# Designing a minibinder against a bacterial XRE family transcriptional regulator

The target was a bacterial XRE family transcriptional regulator.

Target sequence: MEPRRITNTFPDALRPIMHELGSDIAAARKVRKLTQQDMADRLNVGRTTVVRLEKGDPRVSFGTYAMAAWVMGLEQGLLSVFAQERDAGFQKAARHGLPKRVRHPSPESELGDLDF

Starting minibinder: SDPEGMILFIGQVAIKMLKLAKASGDPQFREYAIEQTEEFIEEAESYMENSNVSEEFREKMERIIEALQEGIEILRS

Structure prediction before any mutation:
Amino acid sequence: MEPRRITNTFPDALRPIMHELGSDIAAARKVRKLTQQDMADRLNVGRTTVVRLEKGDPRVSFGTYAMAAWVMGLEQGLLSVFAQERDAGFQKAARHGLPKRVRHPSPESELGDLDF
Amino acid sequence: SDPEGMILFIGQVAIKMLKLAKASGDPQFREYAIEQTEEFIEEAESYMENSNVSEEFREKMERIIEALQEGIEILRS
């Protein structure tokens, strides 16, 4: 039996995000009239992986979630979520709706900011 | 249908995840982010070894991997 370390280390802060992402992926799949097997074929994974992914299951790798977002056209949503989480402590204290003029944070630069 | 673009995207998200884990100060998130990033690096290196990737992709992916490894080192220190 595989150890449950991944489940035990899954960060609480990501749970609602992954659940919402999984739900959005399921909605995007249904709008496209794809079965879970059709989606599994596109992702080159098993159907059970798609079922778990759509439920936000922590046993599904981060890369699989990112790949699913890409295939379903949700990549900007995923990037936006991580940008908000990085500044959660400061930005929550500041204000909501900060970028009301620029709606499309597109990475026109090649790879984005690679500095830590 | 654009596997190189998709893999680069996953790498960019991994960088953002590492930055968020660092900013959060959450040991559980740090551990998760390191684990997921190491898995991605292994998969990306295998892809470059087993596929005829473009020179542009190789150059970009090598820069991403270097940044990811630096991020992991920072989180572990």

No experiments stand behind the structures or binding outcomes described here; all are predictions.

## Variant 1

Phenylalanine 9 to leucine, valine 13 to threonine, lysine 19 to threonine and lysine 60 to arginine gave a binder predicted to bind far more weakly than the incumbent, here the starting design. The variant could not be placed reliably. The binder's Phe9 had rested against target Ala66, Trp70, Glu75, Leu78 and Leu79, and its Lys19 had formed a salt bridge with target Asp113. Leucine covers less surface and threonine carries no charge, so either loss could have mattered.

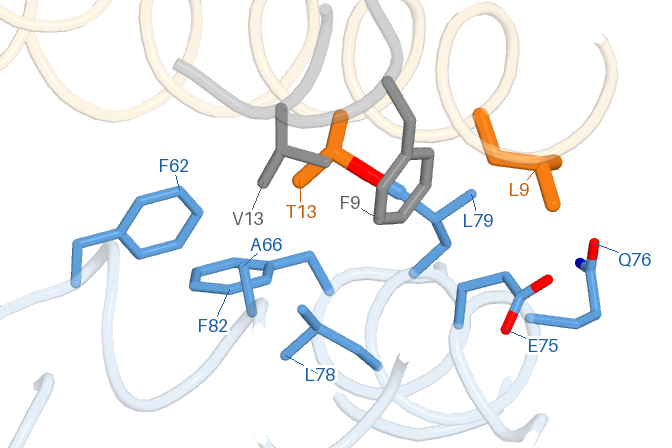
Binder phenylalanine 9 to leucine and valine 13 to threonine near target Phe62, Leu78 and Phe82, with old side chains gray, new ones orange and target residues blue. These views use one predicted model apiece and draw its polar contacts as dashes; the description keeps to bonds found in a majority of the models.

## Variant 2

The variant with isoleucine 10 to histidine, lysine 19 to arginine and glycine 71 to valine performed worse than the incumbent in the prediction. Its position on the target was uncertain. Arginine preserved the charge, but histidine put a polar ring where the binder's Ile10 had met target Ala66 and Met67, perhaps a poor fit. Valine added bulk where glycine had only grazed target Phe116.

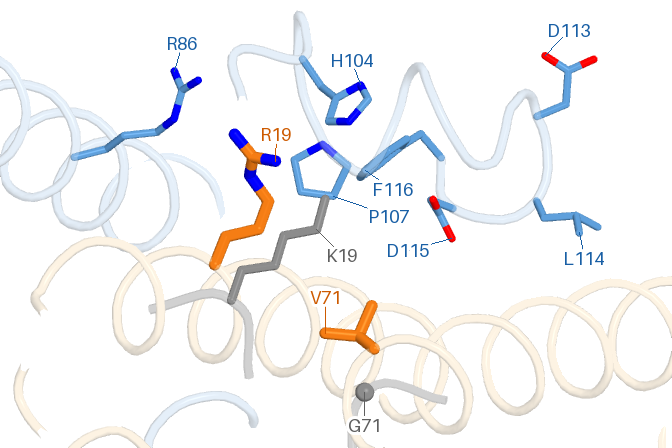
Lysine 19 to arginine and glycine 71 to valine near target Asp113, Asp115 and Phe116.

## Variant 3

Leucine 8 to valine, phenylalanine 9 to alanine and leucine 18 to phenylalanine were together predicted to reduce affinity. No dependable complex emerged. The binder's Leu8 had been marginal to the interface, while its Leu18 had leaned on target Phe116. I would suspect position 9 most, since a methyl group cannot replace a ring spanning target Trp70, Leu78 and Leu79.

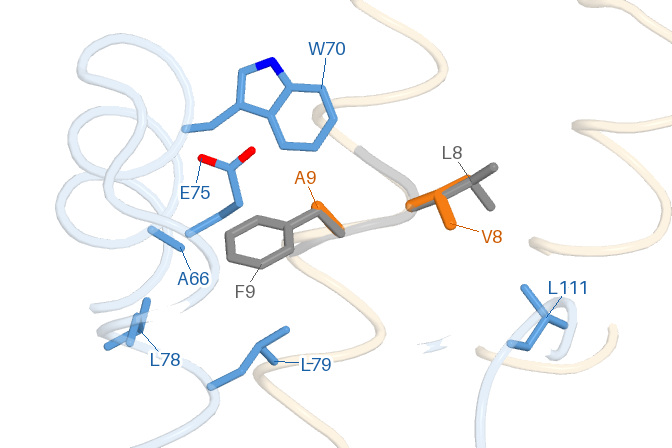
Phenylalanine 9 to alanine and leucine 8 to valine, laid onto the earlier design's pose, near target Trp70, Leu78 and Leu111.

## Variant 4

With phenylalanine 9 to methionine and isoleucine 74 to tyrosine, predicted binding went down. The binding mode was again unresolved. Methionine is hydrophobic but flexible, and may have been a poor substitute for a flat ring beside target Trp70. Tyrosine also enlarged a binder side chain that already touched target Phe116.

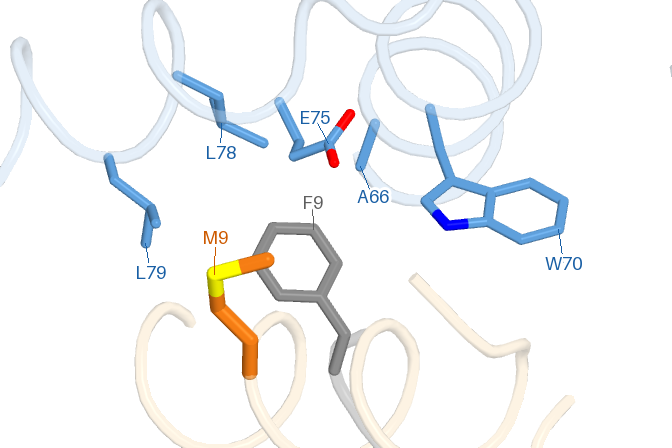
Phenylalanine 9 to methionine beside target Ala66, Trp70 and Leu78.

## Variant 5

Glutamine 12 to asparagine, leucine 18 to isoleucine, leucine 20 to asparagine and glutamate 35 to tyrosine weakened modelled binding. The model offered no trustworthy arrangement. The binder's Gln12 had hydrogen-bonded to the backbone of target Leu111, which a shorter amide might not reach. Asparagine at binder position 20 also replaced a nonpolar contact with target Phe82.

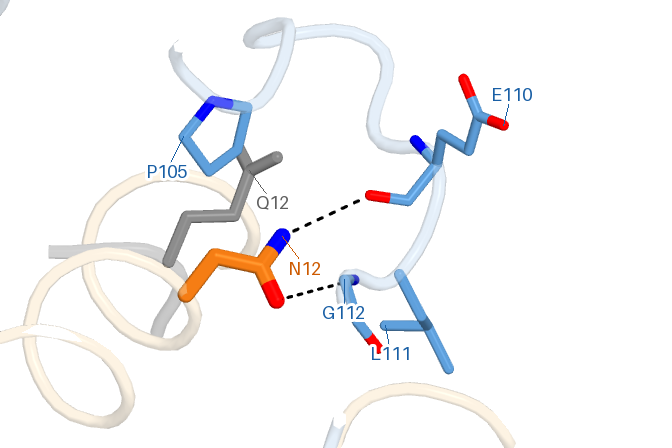
Glutamine 12 to asparagine near target Glu110, Leu111 and Gly112.

## Variant 6

Valine 13 to isoleucine, alanine 14 to isoleucine and phenylalanine 29 to leucine produced a binder expected to bind more weakly than the incumbent. Its contacts could not be assigned. The binder's Val13 already lay against target Phe62, Leu78 and Phe82, so extra bulk may have crowded that site. Leucine also removed the binder ring that had covered target Pro11 and Leu14.

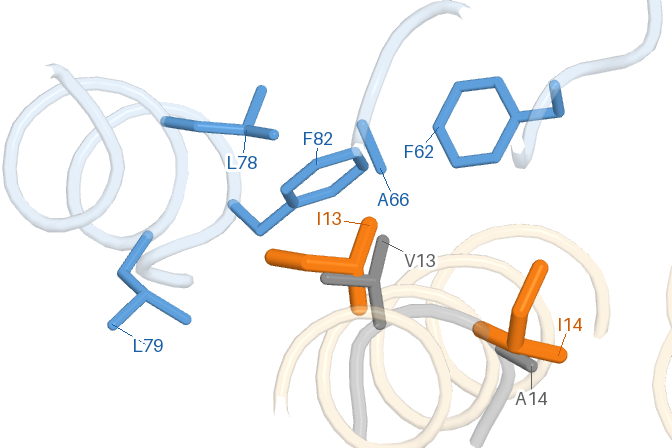
Valine 13 to isoleucine and alanine 14 to isoleucine near target Phe62, Leu78 and Phe82.

## Variant 7

The phenylalanine 9 to valine and valine 13 to lysine variant was predicted to fare worse than the incumbent. It found no convincing placement. Both substitutions looked costly for a largely nonpolar surface: valine offered target Trp70 much less to lie against, and lysine brought a charge toward target Phe62 and Leu78.

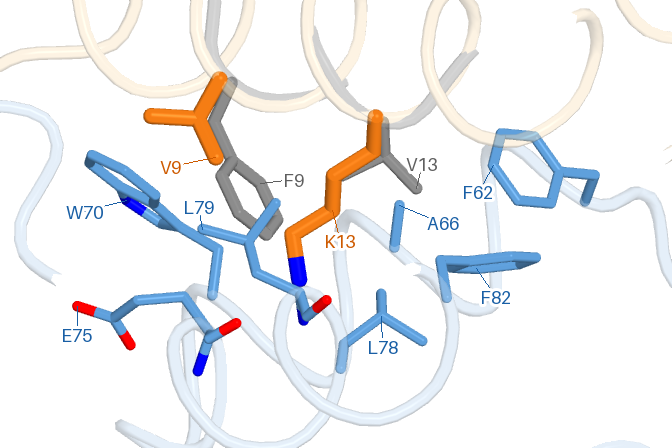
Phenylalanine 9 to valine and valine 13 to lysine, laid onto the earlier design's pose, near target Phe62, Trp70 and Leu78.

## Variant 8

Isoleucine 15 to methionine with glutamine 28 to leucine lowered computed affinity. The geometry of the complex remained doubtful. The binder's Ile15 had contacted target Leu114, and its Gln28 had touched target Thr9 and Pro11. Both replacements could plausibly make similar contacts, so the result had no clear structural explanation.

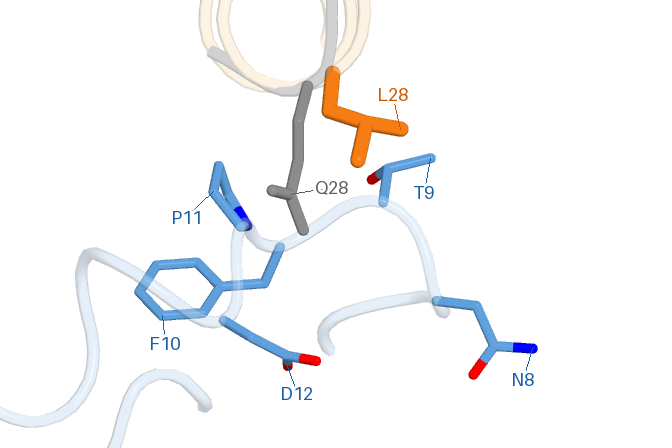
Glutamine 28 to leucine near target Thr9 and Pro11.

## Variant 9

When valine 13 to phenylalanine and glutamate 35 to alanine were applied, predicted binding fell. No reliable pose was obtained. The binder's Glu35 had only brushed target Arg5 and Ile6, making position 13 the likelier cause. A ring probably needed more room than target Phe62, Leu78 and Phe82 allowed.

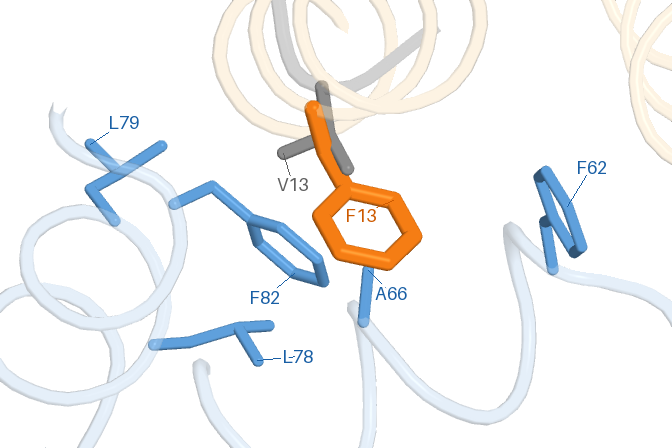
Valine 13 to phenylalanine among target Phe62, Leu78 and Phe82.

## Variant 10

Valine 13 to alanine, methionine 17 to leucine and glutamine 36 to glutamate greatly strengthened predicted binding, and this variant became the incumbent. The binder's Glu36 kept glutamine's contact with target Phe62, including the backbone hydrogen bond, and added a salt bridge to target Arg5. Its Leu17 stayed on target Phe62 while exchanging target Phe82 for Leu14.

The binder's Ala13 touched only target Phe62, and its Gln28 lost target Thr9. The smaller residue at 13 may have let the helix seat better, consistent with the earlier larger or polar replacements, but no substitution was tested alone.

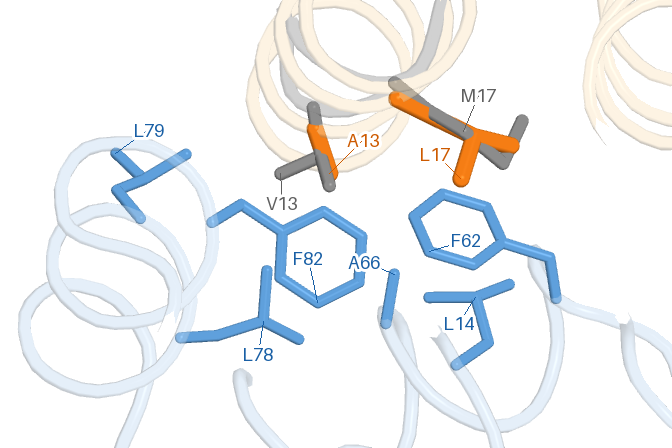
Valine 13 to alanine and methionine 17 to leucine near target Leu14, Phe62 and Phe82.

## Variant 11

Lysine 16 to arginine, leucine 17 to phenylalanine and glutamate 36 to glutamine yielded a binder predicted to bind far more weakly than the incumbent. The binder's Arg16 gained a hydrogen bond to the backbone of target Leu79, and its Phe17 added target Phe82. However, its Gln36 lost the salt bridge to target Arg5, and its Phe29 left target Ala13. This suggested that the charge pair mattered, although crowding by the larger residues was also possible.

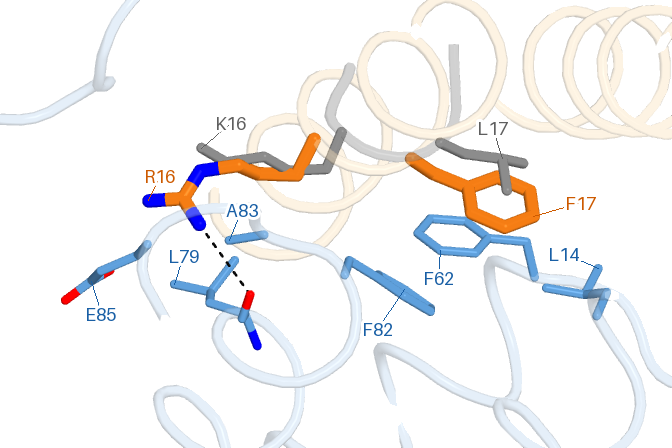
Lysine 16 to arginine and leucine 17 to phenylalanine near target Phe62, Leu79 and Phe82.

## Variant 12

The leucine 20 to phenylalanine and tyrosine 32 to phenylalanine variant performed far worse than the incumbent in the calculation. The binder's Phe20 retained target Phe82 and reached target Ile17, while its Phe32 kept tyrosine's partners, target Phe10, Pro11 and Leu14. Its Phe29 again lost target Ala13. These modest changes did not account for so large a drop.

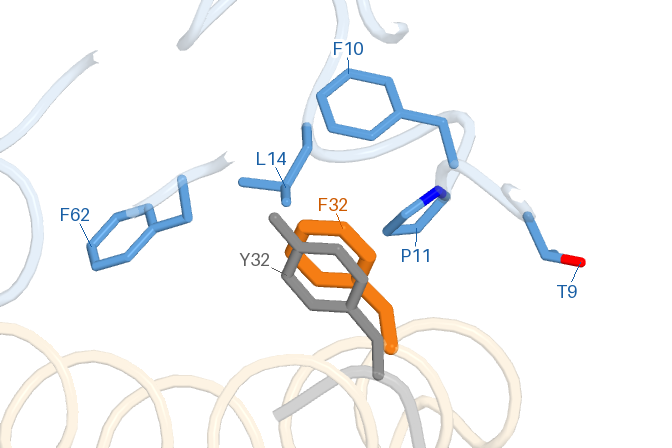
Tyrosine 32 to phenylalanine beside target Phe10, Pro11 and Leu14.

## Variant 13

Leucine 17 to methionine with alanine 23 to lysine was predicted to reduce affinity. The binder's Lys23 made a hydrogen bond to target Gln84, where alanine had had no stable partner, but its Met17 kept only target Phe62 and lost target Leu14. An exposed hydrogen bond competes with water and may not have repaid the lost nonpolar contact.

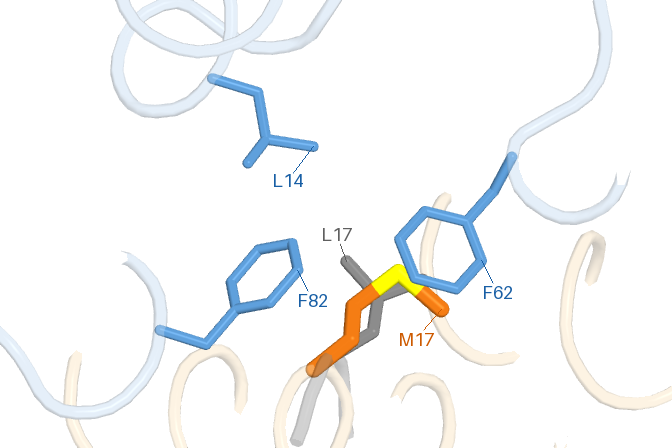
Leucine 17 to methionine near target Leu14, Phe62 and Phe82.

## Variant 14

With isoleucine 10 to phenylalanine, leucine 20 to alanine and glutamate 56 to arginine, modelled binding dropped sharply. The variant could not be positioned with confidence. Arginine might have relieved repulsion between the binder's Glu56 and target Glu110, while alanine trimmed the side chain touching target Phe82. At binder position 10, a ring may have been too large for the space against target Ala66 and Met67, as histidine may have been earlier.

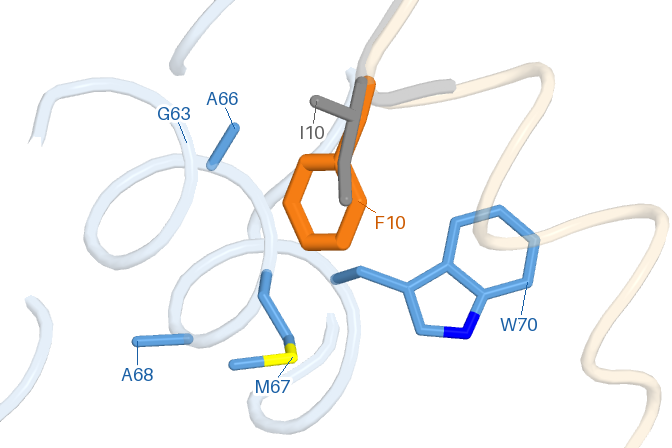
Isoleucine 10 to phenylalanine, laid onto the earlier design's pose, near target Gly63, Ala66 and Met67.

## Variant 15

Leucine 20 to alanine with lysine 22 to glutamate strengthened predicted binding, making this the new incumbent. The binder's Ala20 touched target Phe90 instead of Phe82. Its Glu22 only grazed target Phe116, whose backbone the lysine had hydrogen-bonded. The contacts did not explain the gain, but alanine at 20 was evidently acceptable here, which pointed to the other substitutions as the trouble in variant 14.

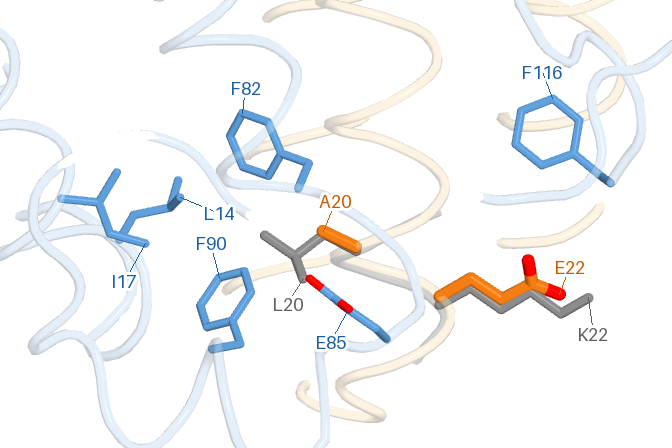
Leucine 20 to alanine and lysine 22 to glutamate near target Phe82, Phe90 and Phe116.

## Variant 16

Isoleucine 7 to glutamine, isoleucine 10 to valine, alanine 14 to histidine and isoleucine 64 to lysine gave a binder predicted to bind more strongly than the incumbent, which it replaced. The binder's Val10 retained target Ala66 and Met67, and its His14 lay against target Phe62, which alanine had scarcely reached. Its Gln7 brushed target Met67, while its Lys64 gave up target Leu111 and lightly touched Phe116.

The pose also shifted. The binder's Gln12 moved from target Leu111 to Leu79, its Ala67 met target Phe116, and its Lys19 lost a hydrogen bond to the backbone of target Asp113. Better coverage of target Phe62 may have helped, but could not be separated from this rearrangement.

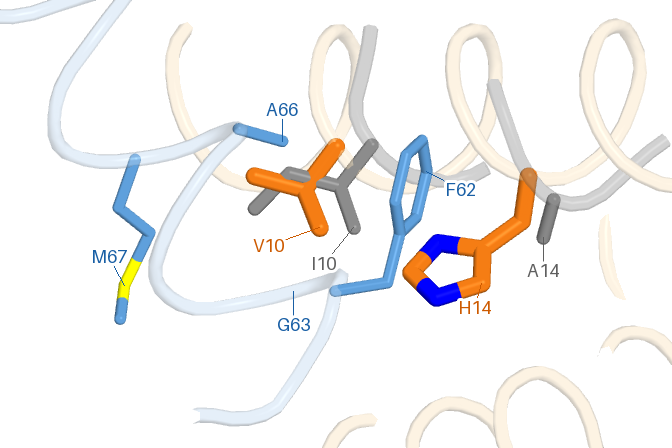
Isoleucine 10 to valine and alanine 14 to histidine near target Phe62, Ala66 and Met67.

## The best design and what the target favors

Variant 16 was best overall, combining its own substitutions with those of variants 10 and 15. It had a confidently modelled interface and was predicted to bind far better than the start.

Final sequence: SDPEGMQLFVGQAHIKLLKAAEASGDPQFREYAIEETEEFIEEAESYMENSNVSEEFREKMERKIEALQEGIEILRS

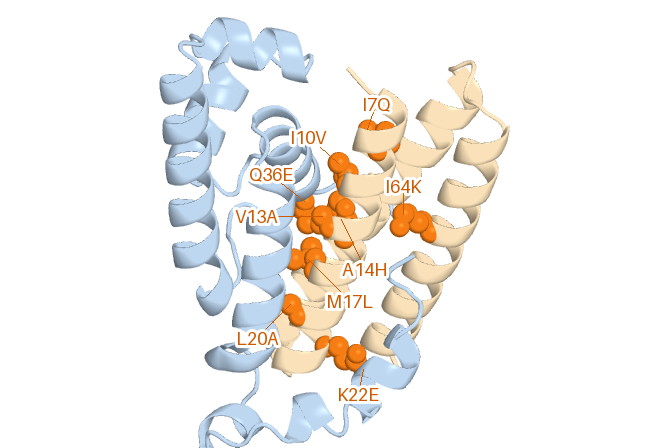
The whole final complex, with the target pale blue, the binder pale orange and side chains differing from the start as orange spheres.

The predictions favor a close nonpolar fit along the binder's first helix, though every inference comes from grouped substitutions. Binder position 9 appears to need phenylalanine against target Trp70, Leu78 and Leu79, with Met6 alongside on target Met67 and Trp70. Position 10 suits a compact aliphatic residue facing target Ala66 and Met67. Alanine at 13, histidine at 14 and leucine at 17 gather around target Phe62, and position 20 can be small.

On the second helix, the predictions favor keeping the binder's Phe29 and Tyr32 over target Pro11 and Leu14, and glutamate at 36 to pair with target Arg5. The binder's Lys16 and Lys19 finished paired with target Asp115 and Glu108, respectively, but contacts with this tail shifted and are a less certain guide.

The predictions argue against smaller or nonaromatic residues at binder position 9, rings at 10, bulk or polarity at 13, and removing the charge at 36. Added contacts alone were no guarantee of stronger predicted binding.